Side-chain substitutions in a nanobody against a sugar-binding protein

The target was a sugar-binding protein from Pseudomonadota: MSAPTENCRHFTSYSGVKLPLKLVGELAAADMGNRNTYFRATYDNAGQLCCCEKIVYGETEFRHCYSYHPDGRLARAEIDDGSDEPQIIDYPA

The starting nanobody, numbered sequentially along its chain, was: QVQLVESGGGMVQPGGSLRLSCAASGFIFLTFKMSWVRRAPGKGPEWVSTISAYRGKTNYADSVKGRFTISRDNAKNTLYLQMNSLKPEDTALYYCAAKDVLLGSLHWGQGTQVTVSS

The two are predicted to dock like this:
């Protein structure tokens, strides 16, 4: 995996009342050293959240991956909570 | 913020049925584990049933298995409890409880009264 193109951001929590998650409490890389629990996220060039992982003791506890309609509204959420298969939720245009 | 409003309680004769609802707002309903908990007069809280976040797996206390059905409508942000074959010992204040599986926080409604008597 090439790391130079990956742009990960880290957060303490989330807010809001619908998906996609709105991550809050952003952490600088220097603040990550002793944290055992946080959210790790990637965003696209338009600033839309593409993938969010809840990390607990170095392991992913939950993963949400999102895709969007051309107008920017949420199109699909893929949720991996450690079950055998991820749950897929579609949001029609 | 988080609001849970129960409804559907009332008085019913033994053997009757009631359907409880819990209207939820102020949070992402899909990511919460939802439960019904009841408190009978003079007793502590008793867990009744739980439905998991996302996939909606159900679990029931032995005392209500086969008589009560928990369900959720994630599109309407609403939790339900269908109660059939009601008995006097089901008389209680029924609470909706919501637990955020991402953050671990727990929230309670104010309850709806169910009374089963002749």
């Amino acid at each position: 995996m090439s790391a130079p193109t990956e742009n990960c951001r880290h957060f303490t929590s989330y807010s809001g009342v619908k998906l996609p998650l709105k991550l809050v409490g952003e952490l600088a890389a220097a603040d990550m050293g002793n944290r055992n629990t946080y959210f790790r996220a990637t965003y696209d060039n338009a600033g839309q959240l593409c993938c969010c992982e809840k990390i607990v003791y170095g392991e992913t506890e939950f993963r949400h991956c999102y895709s969007y309609h051309p107008d920017g509204r949420l199109a699909r959420a893929e949720i991996d909570d450690g079950s055998d298969e991820p749950q897929i939720i579609d949001y029609p245009a | 913020q988080v609001q849970l409003v129960e409804s559907g309680g009332g008085m019913v004769q033994p053997g009757g049925s009631l359907r409880l609802s819990c209207a939820a707002s102020g949070f992402i309903f899909l990511t919460f584990k939802m439960s019904w908990v009841r408190r009978a007069p003079g007793k502590g809280p008793e867990w009744v049933s739980t439905i998991s976040a996302y996939r909606g797996k159900t679990n029931y206390a032995d005392s209500v298995k086969g008589r009560f059905t928990i369900s959720r409508d994630n599109a309407k942000n609403t939790l339900y409890l269908q109660m059939n074959s009601l008995k006097p010992e089901d008389t209680a204040l029924y609470y909706c409880a919501a637990k955020d599986v991402l953050l671990g926080s727990l929230h309670w409604g104010q309850g709806t009264q169910v009374t089963v008597s002749s």

All structures here were computed rather than measured, so every effect on binding should be read as a prediction.

The first step was Leu102Val in the binder's CDR3, and the call was that predicted binding went down. Leucine had rested against target Tyr14, Leu21 and Phe62 while its backbone hydrogen-bonded to target Lys54. The valine variant could not be placed reliably, perhaps because its shorter side chain fell short of that hydrophobic cluster.

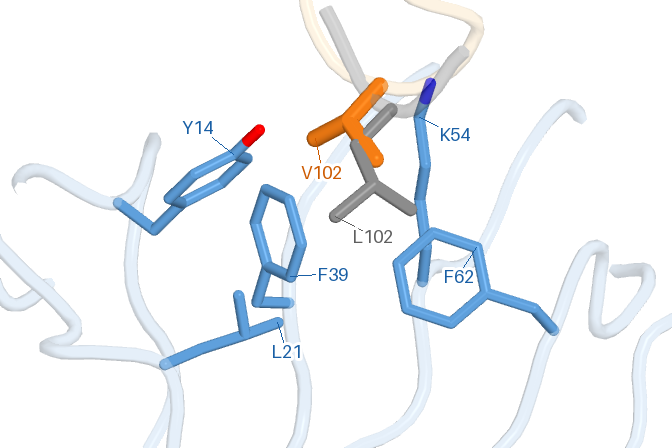
Leu102Val is shown with the old side chain in gray, the new one in orange, and target Tyr14, Leu21, Phe39, Lys54 and Phe62 in blue. The close-ups each come from a single predicted structure, whose polar contacts are dashed; the text counts only contacts that most of the models share.

Predicted binding after Arg55Lys, in CDR2, was about unchanged. Arginine had hydrogen-bonded to the backbone of target Glu85 and Pro86. Lysine kept the Glu85 bond and used its own backbone to bond with target Gln87, apparently an even trade. The starting design remained the current lead.

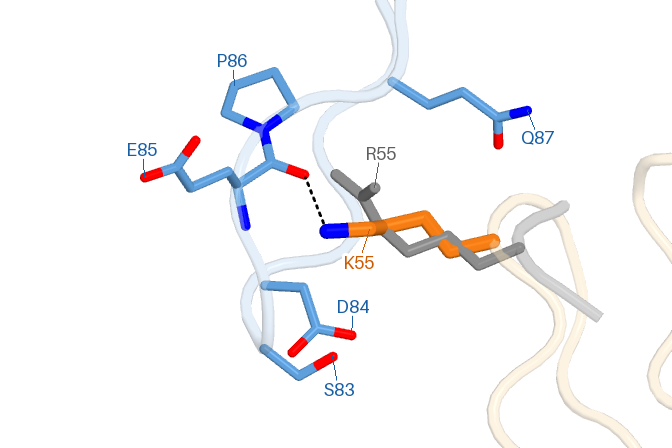
Arg55Lys is shown beside the target stretch from Ser83 to Gln87.

The computed outcome of Tyr54His, also in CDR2, was a loss of engagement. Tyrosine had lain against target Phe62, His64 and Ile79 and hydrogen-bonded to His64. Histidine gave no dependable binding geometry, suggesting that a smaller, more polar ring covered this patch poorly.

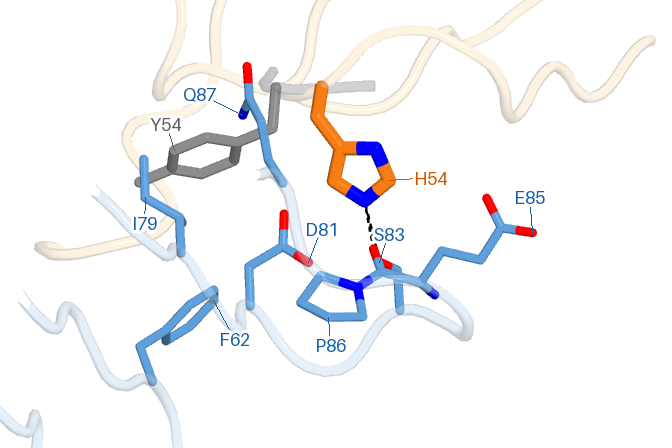
Tyr54His is shown with target residues including Phe62, Ile79 and Asp81.

In this binder, Tyr54Gln was predicted to reduce binding. Glutamine could in principle have hydrogen-bonded to target His64, but it had no ring to set against Phe62 and Ile79, and its complex was uncertain. Both replacements pointed to a need for tyrosine's broad aromatic surface.

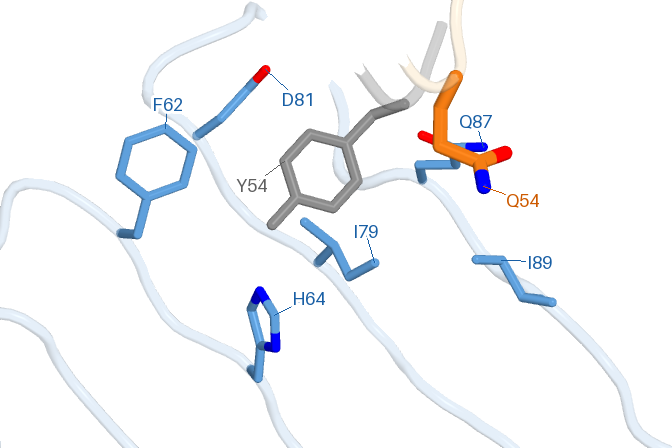
Tyr54Gln is laid onto the earlier design's pose near target Phe62, His64 and Ile79.

Following Asp100Glu in CDR3, the modelled complex was less stable. Aspartate had both touched and hydrogen-bonded to target Tyr14, whereas the variant found no convincing fit. With the charge preserved, the likely difficulty was glutamate's extra length.

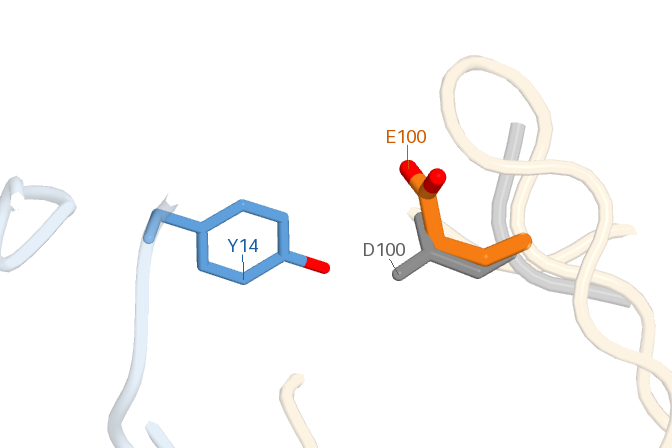
Asp100Glu is laid onto the earlier design's pose beside target Tyr14.

Thr31Ile, in CDR1, was a predicted improvement. Threonine had only grazed target Tyr14 and His64, but isoleucine settled against Tyr14, plausibly because a larger nonpolar side chain suited the ring. Binder Leu102 also gained contact with target Phe39, and binder Leu103 with target Ser13. This variant became the current lead.

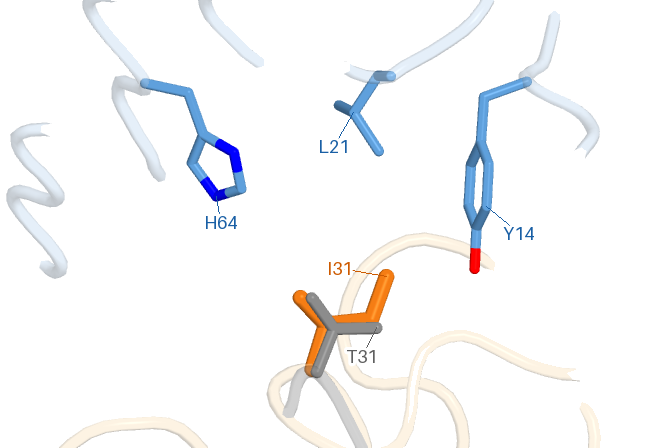
Thr31Ile is shown with target Tyr14, Leu21 and His64.

For Arg55His, the call was that predicted binding stayed flat. In the current lead, arginine formed a salt bridge with target Asp81 and hydrogen bonds with Glu85 and Gln87. Histidine lost the salt bridge but bonded to target Ser83 and the Glu85 backbone, so the charge pair seemed dispensable. Arginine was retained.

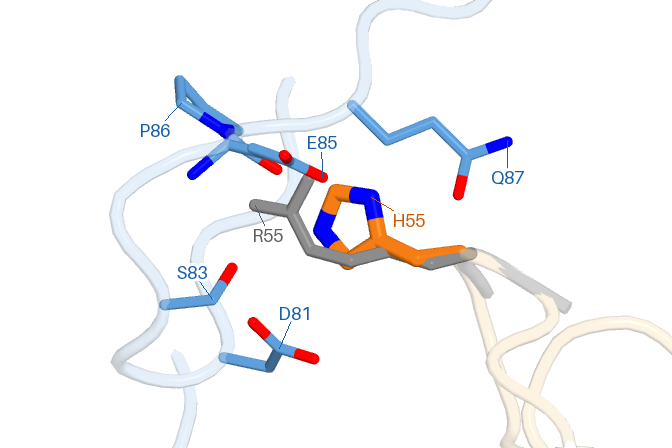
Arg55His is shown with target Asp81, Ser83, Glu85, Pro86 and Gln87.

Expected binding after Asp100Trp was sharply reduced. No trustworthy arrangement replaced the one in which aspartate bonded to target Tyr14. The bulky indole probably could neither fit the same space nor accept a hydrogen bond as the carboxylate could.

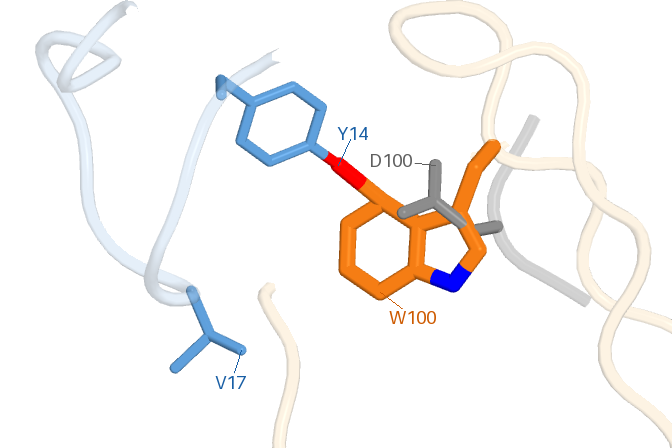
Asp100Trp is shown with target Tyr14 and Val17.

The predicted outcome of Leu103Asn, in CDR3, was a large loss of engagement. Leucine had nestled against target Ser13, Tyr14 and Phe39, and with asparagine the binder's placement became unclear. A polar amide of similar size was presumably a poor partner for those aromatic rings.

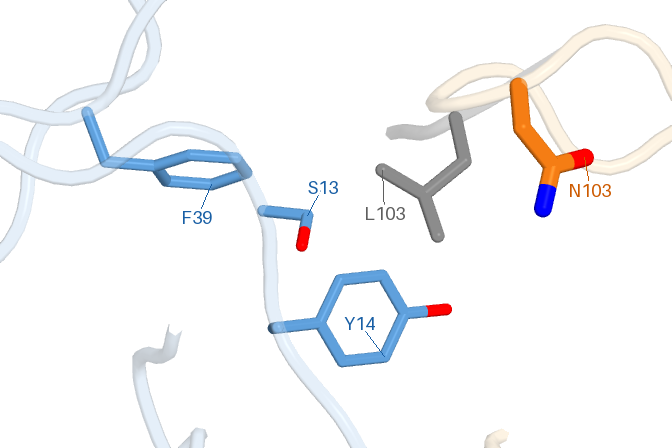
Leu103Asn is shown with target Ser13, Tyr14 and Phe39.

In this binder, Leu103Tyr greatly reduced computed binding. It too left no credible complex in place of leucine's fit against target Tyr14 and Phe39. Taken with asparagine, the larger ring suggested that this site selected for shape as well as nonpolar character.

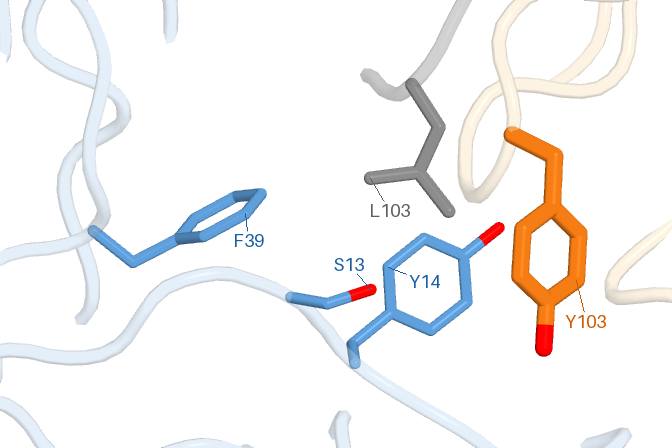
Leu103Tyr is laid onto the earlier design's pose near target Ser13, Tyr14 and Phe39.

Following Leu102Gly, the complex was predicted to be far less stable, and its geometry was unresolved. Glycine removed the side chain that had spanned target Tyr14, Leu21, Phe39 and Phe62, and may also have loosened the backbone that bonded to Lys54. As with valine, shortening this residue was costly.

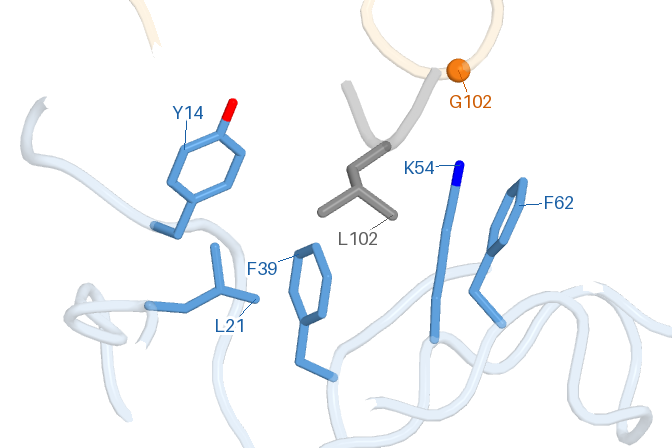
Leu102Gly is laid onto the earlier design's pose among target Tyr14, Leu21, Phe39, Lys54 and Phe62.

Ile28Val, in CDR1, was a predicted impairment. Isoleucine had contacted target Tyr14, Val17, Lys18 and Leu19. Valine held on to the loop residues but no longer reached Tyr14, which suggested that isoleucine's extra carbon supplied useful packing.

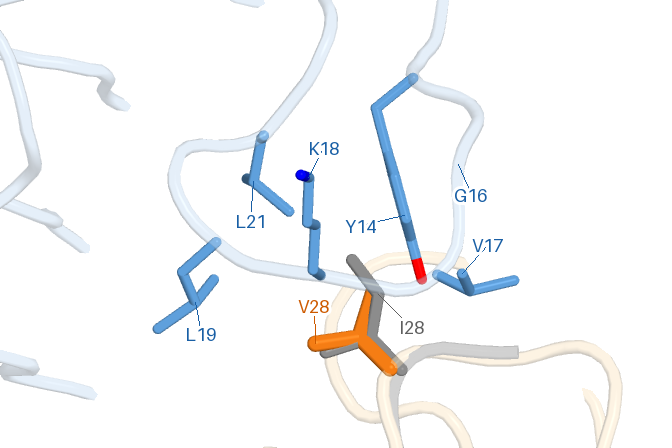
Ile28Val is shown with target residues including Tyr14, Val17, Lys18 and Leu19.

The call for Gly26Ala, in CDR1, was that predicted binding fell steeply. Glycine had merely brushed target Val17, and the alanine variant had no well-defined placement. So faint a contact did not explain the loss, though the loop may have needed a backbone shape that glycine adopts most easily.

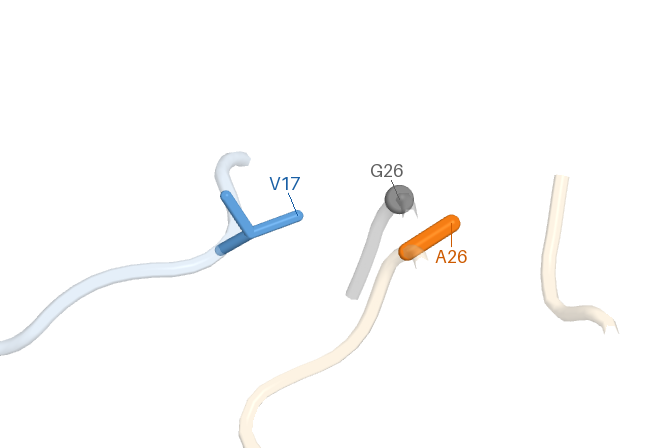
Gly26Ala is shown beside target Val17.

Modelled binding after Gly26Leu was much reduced. Leucine skimmed target Val17 just as glycine had, so its bulk added no real packing. Large losses with both a small and a large side chain supported a role for glycine in shaping the loop.

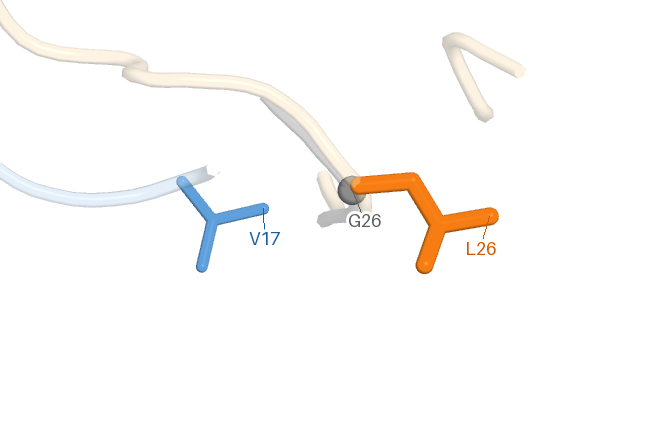
Gly26Leu is shown beside target Val17.

The computed outcome of Asp100Leu was a large loss of engagement, with no reliable bound structure. Leucine resembled aspartate in its branching, but its side chain could not hydrogen-bond to target Tyr14. Together, the replacements at this position implied that short reach and polarity both mattered.

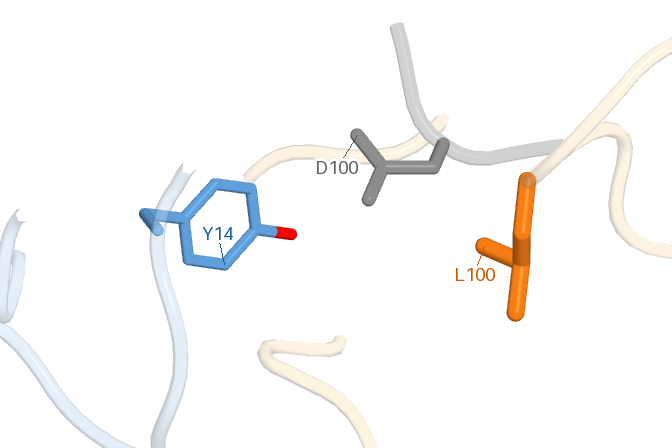
Asp100Leu is laid onto the earlier design's pose beside target Tyr14.

In this binder, Ile28Tyr was expected to weaken binding severely. Isoleucine's fit against target Tyr14 and the loop from Val17 to Leu19 gave way to an uncertain complex. If valine had been too small for this spot, tyrosine was probably too large.

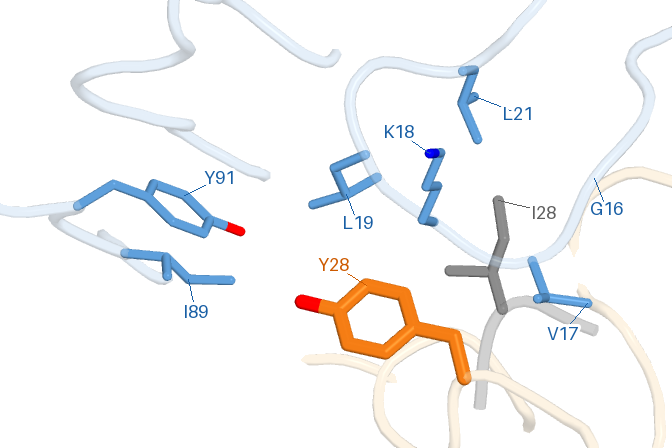
Ile28Tyr is shown with target residues including Val17, Lys18, Leu19 and Leu21.

Following Phe27Met in CDR1, the modelled complex was more stable. Both side chains made only glancing contact with target Val17, so the contacts did not account for the gain. Flexible methionine may have helped the loop settle. The substitution joined Thr31Ile in the current lead.

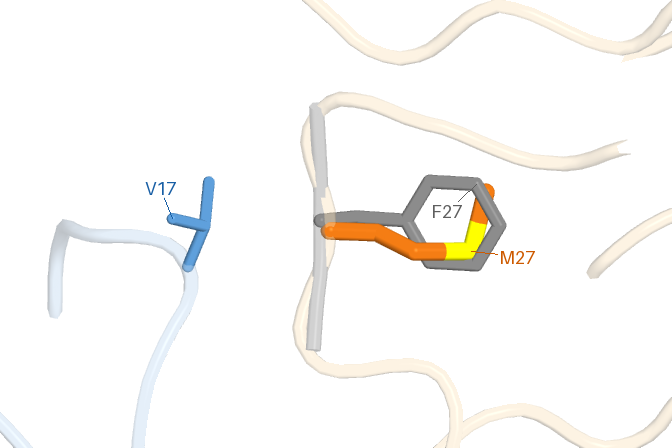
Phe27Met is shown beside target Val17.

Arg55Ser was predicted to be a wash and was not carried forward. Arginine had now been hydrogen-bonding to target Ser83 and the Glu85 backbone, whereas serine bonded to Asp81. This polar loop seemed to offer alternative partners to quite different side chains.

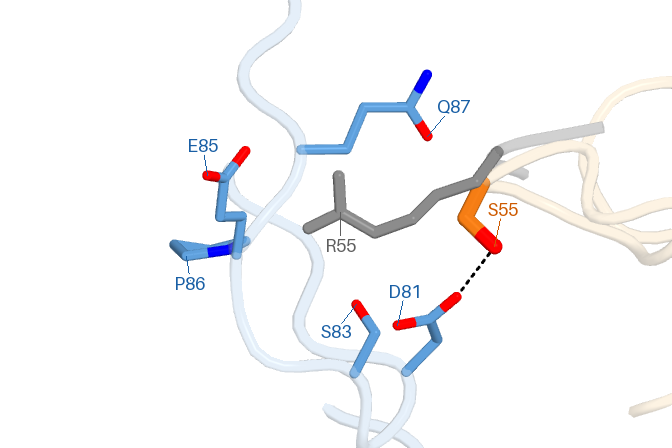
Arg55Ser is shown with target Asp81, Ser83, Glu85, Pro86 and Gln87.

For Ser52Lys, in CDR2, the call was that predicted binding dropped. Serine had made no consistent target contact, and lysine only brushed target Ser83 and Asp84. Binder Leu30 gained contact with target Leu19, but binder Ile31 lost its packing against target Tyr14, as did binder Tyr54 against target Phe62 and His64. The long side chain apparently disturbed its neighbors, and serine stayed.

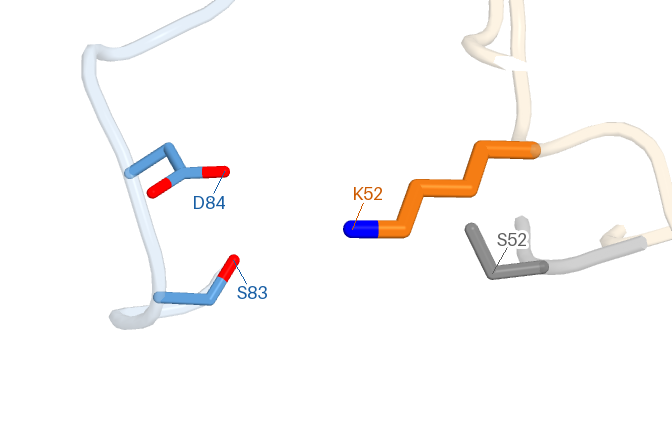
Ser52Lys is shown with target Ser83 and Asp84.

The best design overall carried Phe27Met and Thr31Ile. It was predicted to bind far better than the starting nanobody, with moderate confidence in the modelled interface. Its sequence was: QVQLVESGGGMVQPGGSLRLSCAASGMIFLIFKMSWVRRAPGKGPEWVSTISAYRGKTNYADSVKGRFTISRDNAKNTLYLQMNSLKPEDTALYYCAAKDVLLGSLHWGQGTQVTVSS

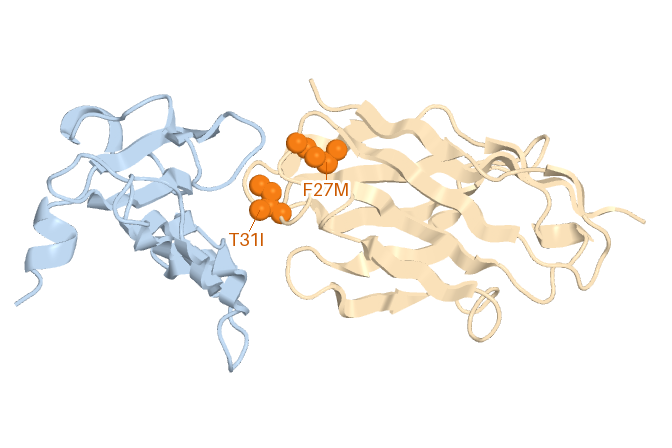
The whole final complex is shown with the target in pale blue, the binder in pale orange, and the Phe27Met and Thr31Ile side chains as orange spheres.

Overall, the predictions favored a binder that surrounded target Tyr14 with medium-sized aliphatic side chains: Ile28 and Ile31 from CDR1, and Leu102 and Leu103 from CDR3. They also favored the short, polar Asp100 as its hydrogen-bonding partner, and the aromatic Tyr54 against target Phe62, His64 and Ile79. Binder Leu30 and Val101 added packing against target Ile89 and Phe62, respectively, though neither was varied.

At the binder's margins, the predictions preferred glycine at position 26 and methionine over phenylalanine at 27, while position 55 accepted every polar residue tried. They disfavored shortening Ile28 or Leu102, placing tyrosine at 28 or 103, making Leu103 polar, replacing Tyr54 or Asp100, and crowding position 52 with lysine.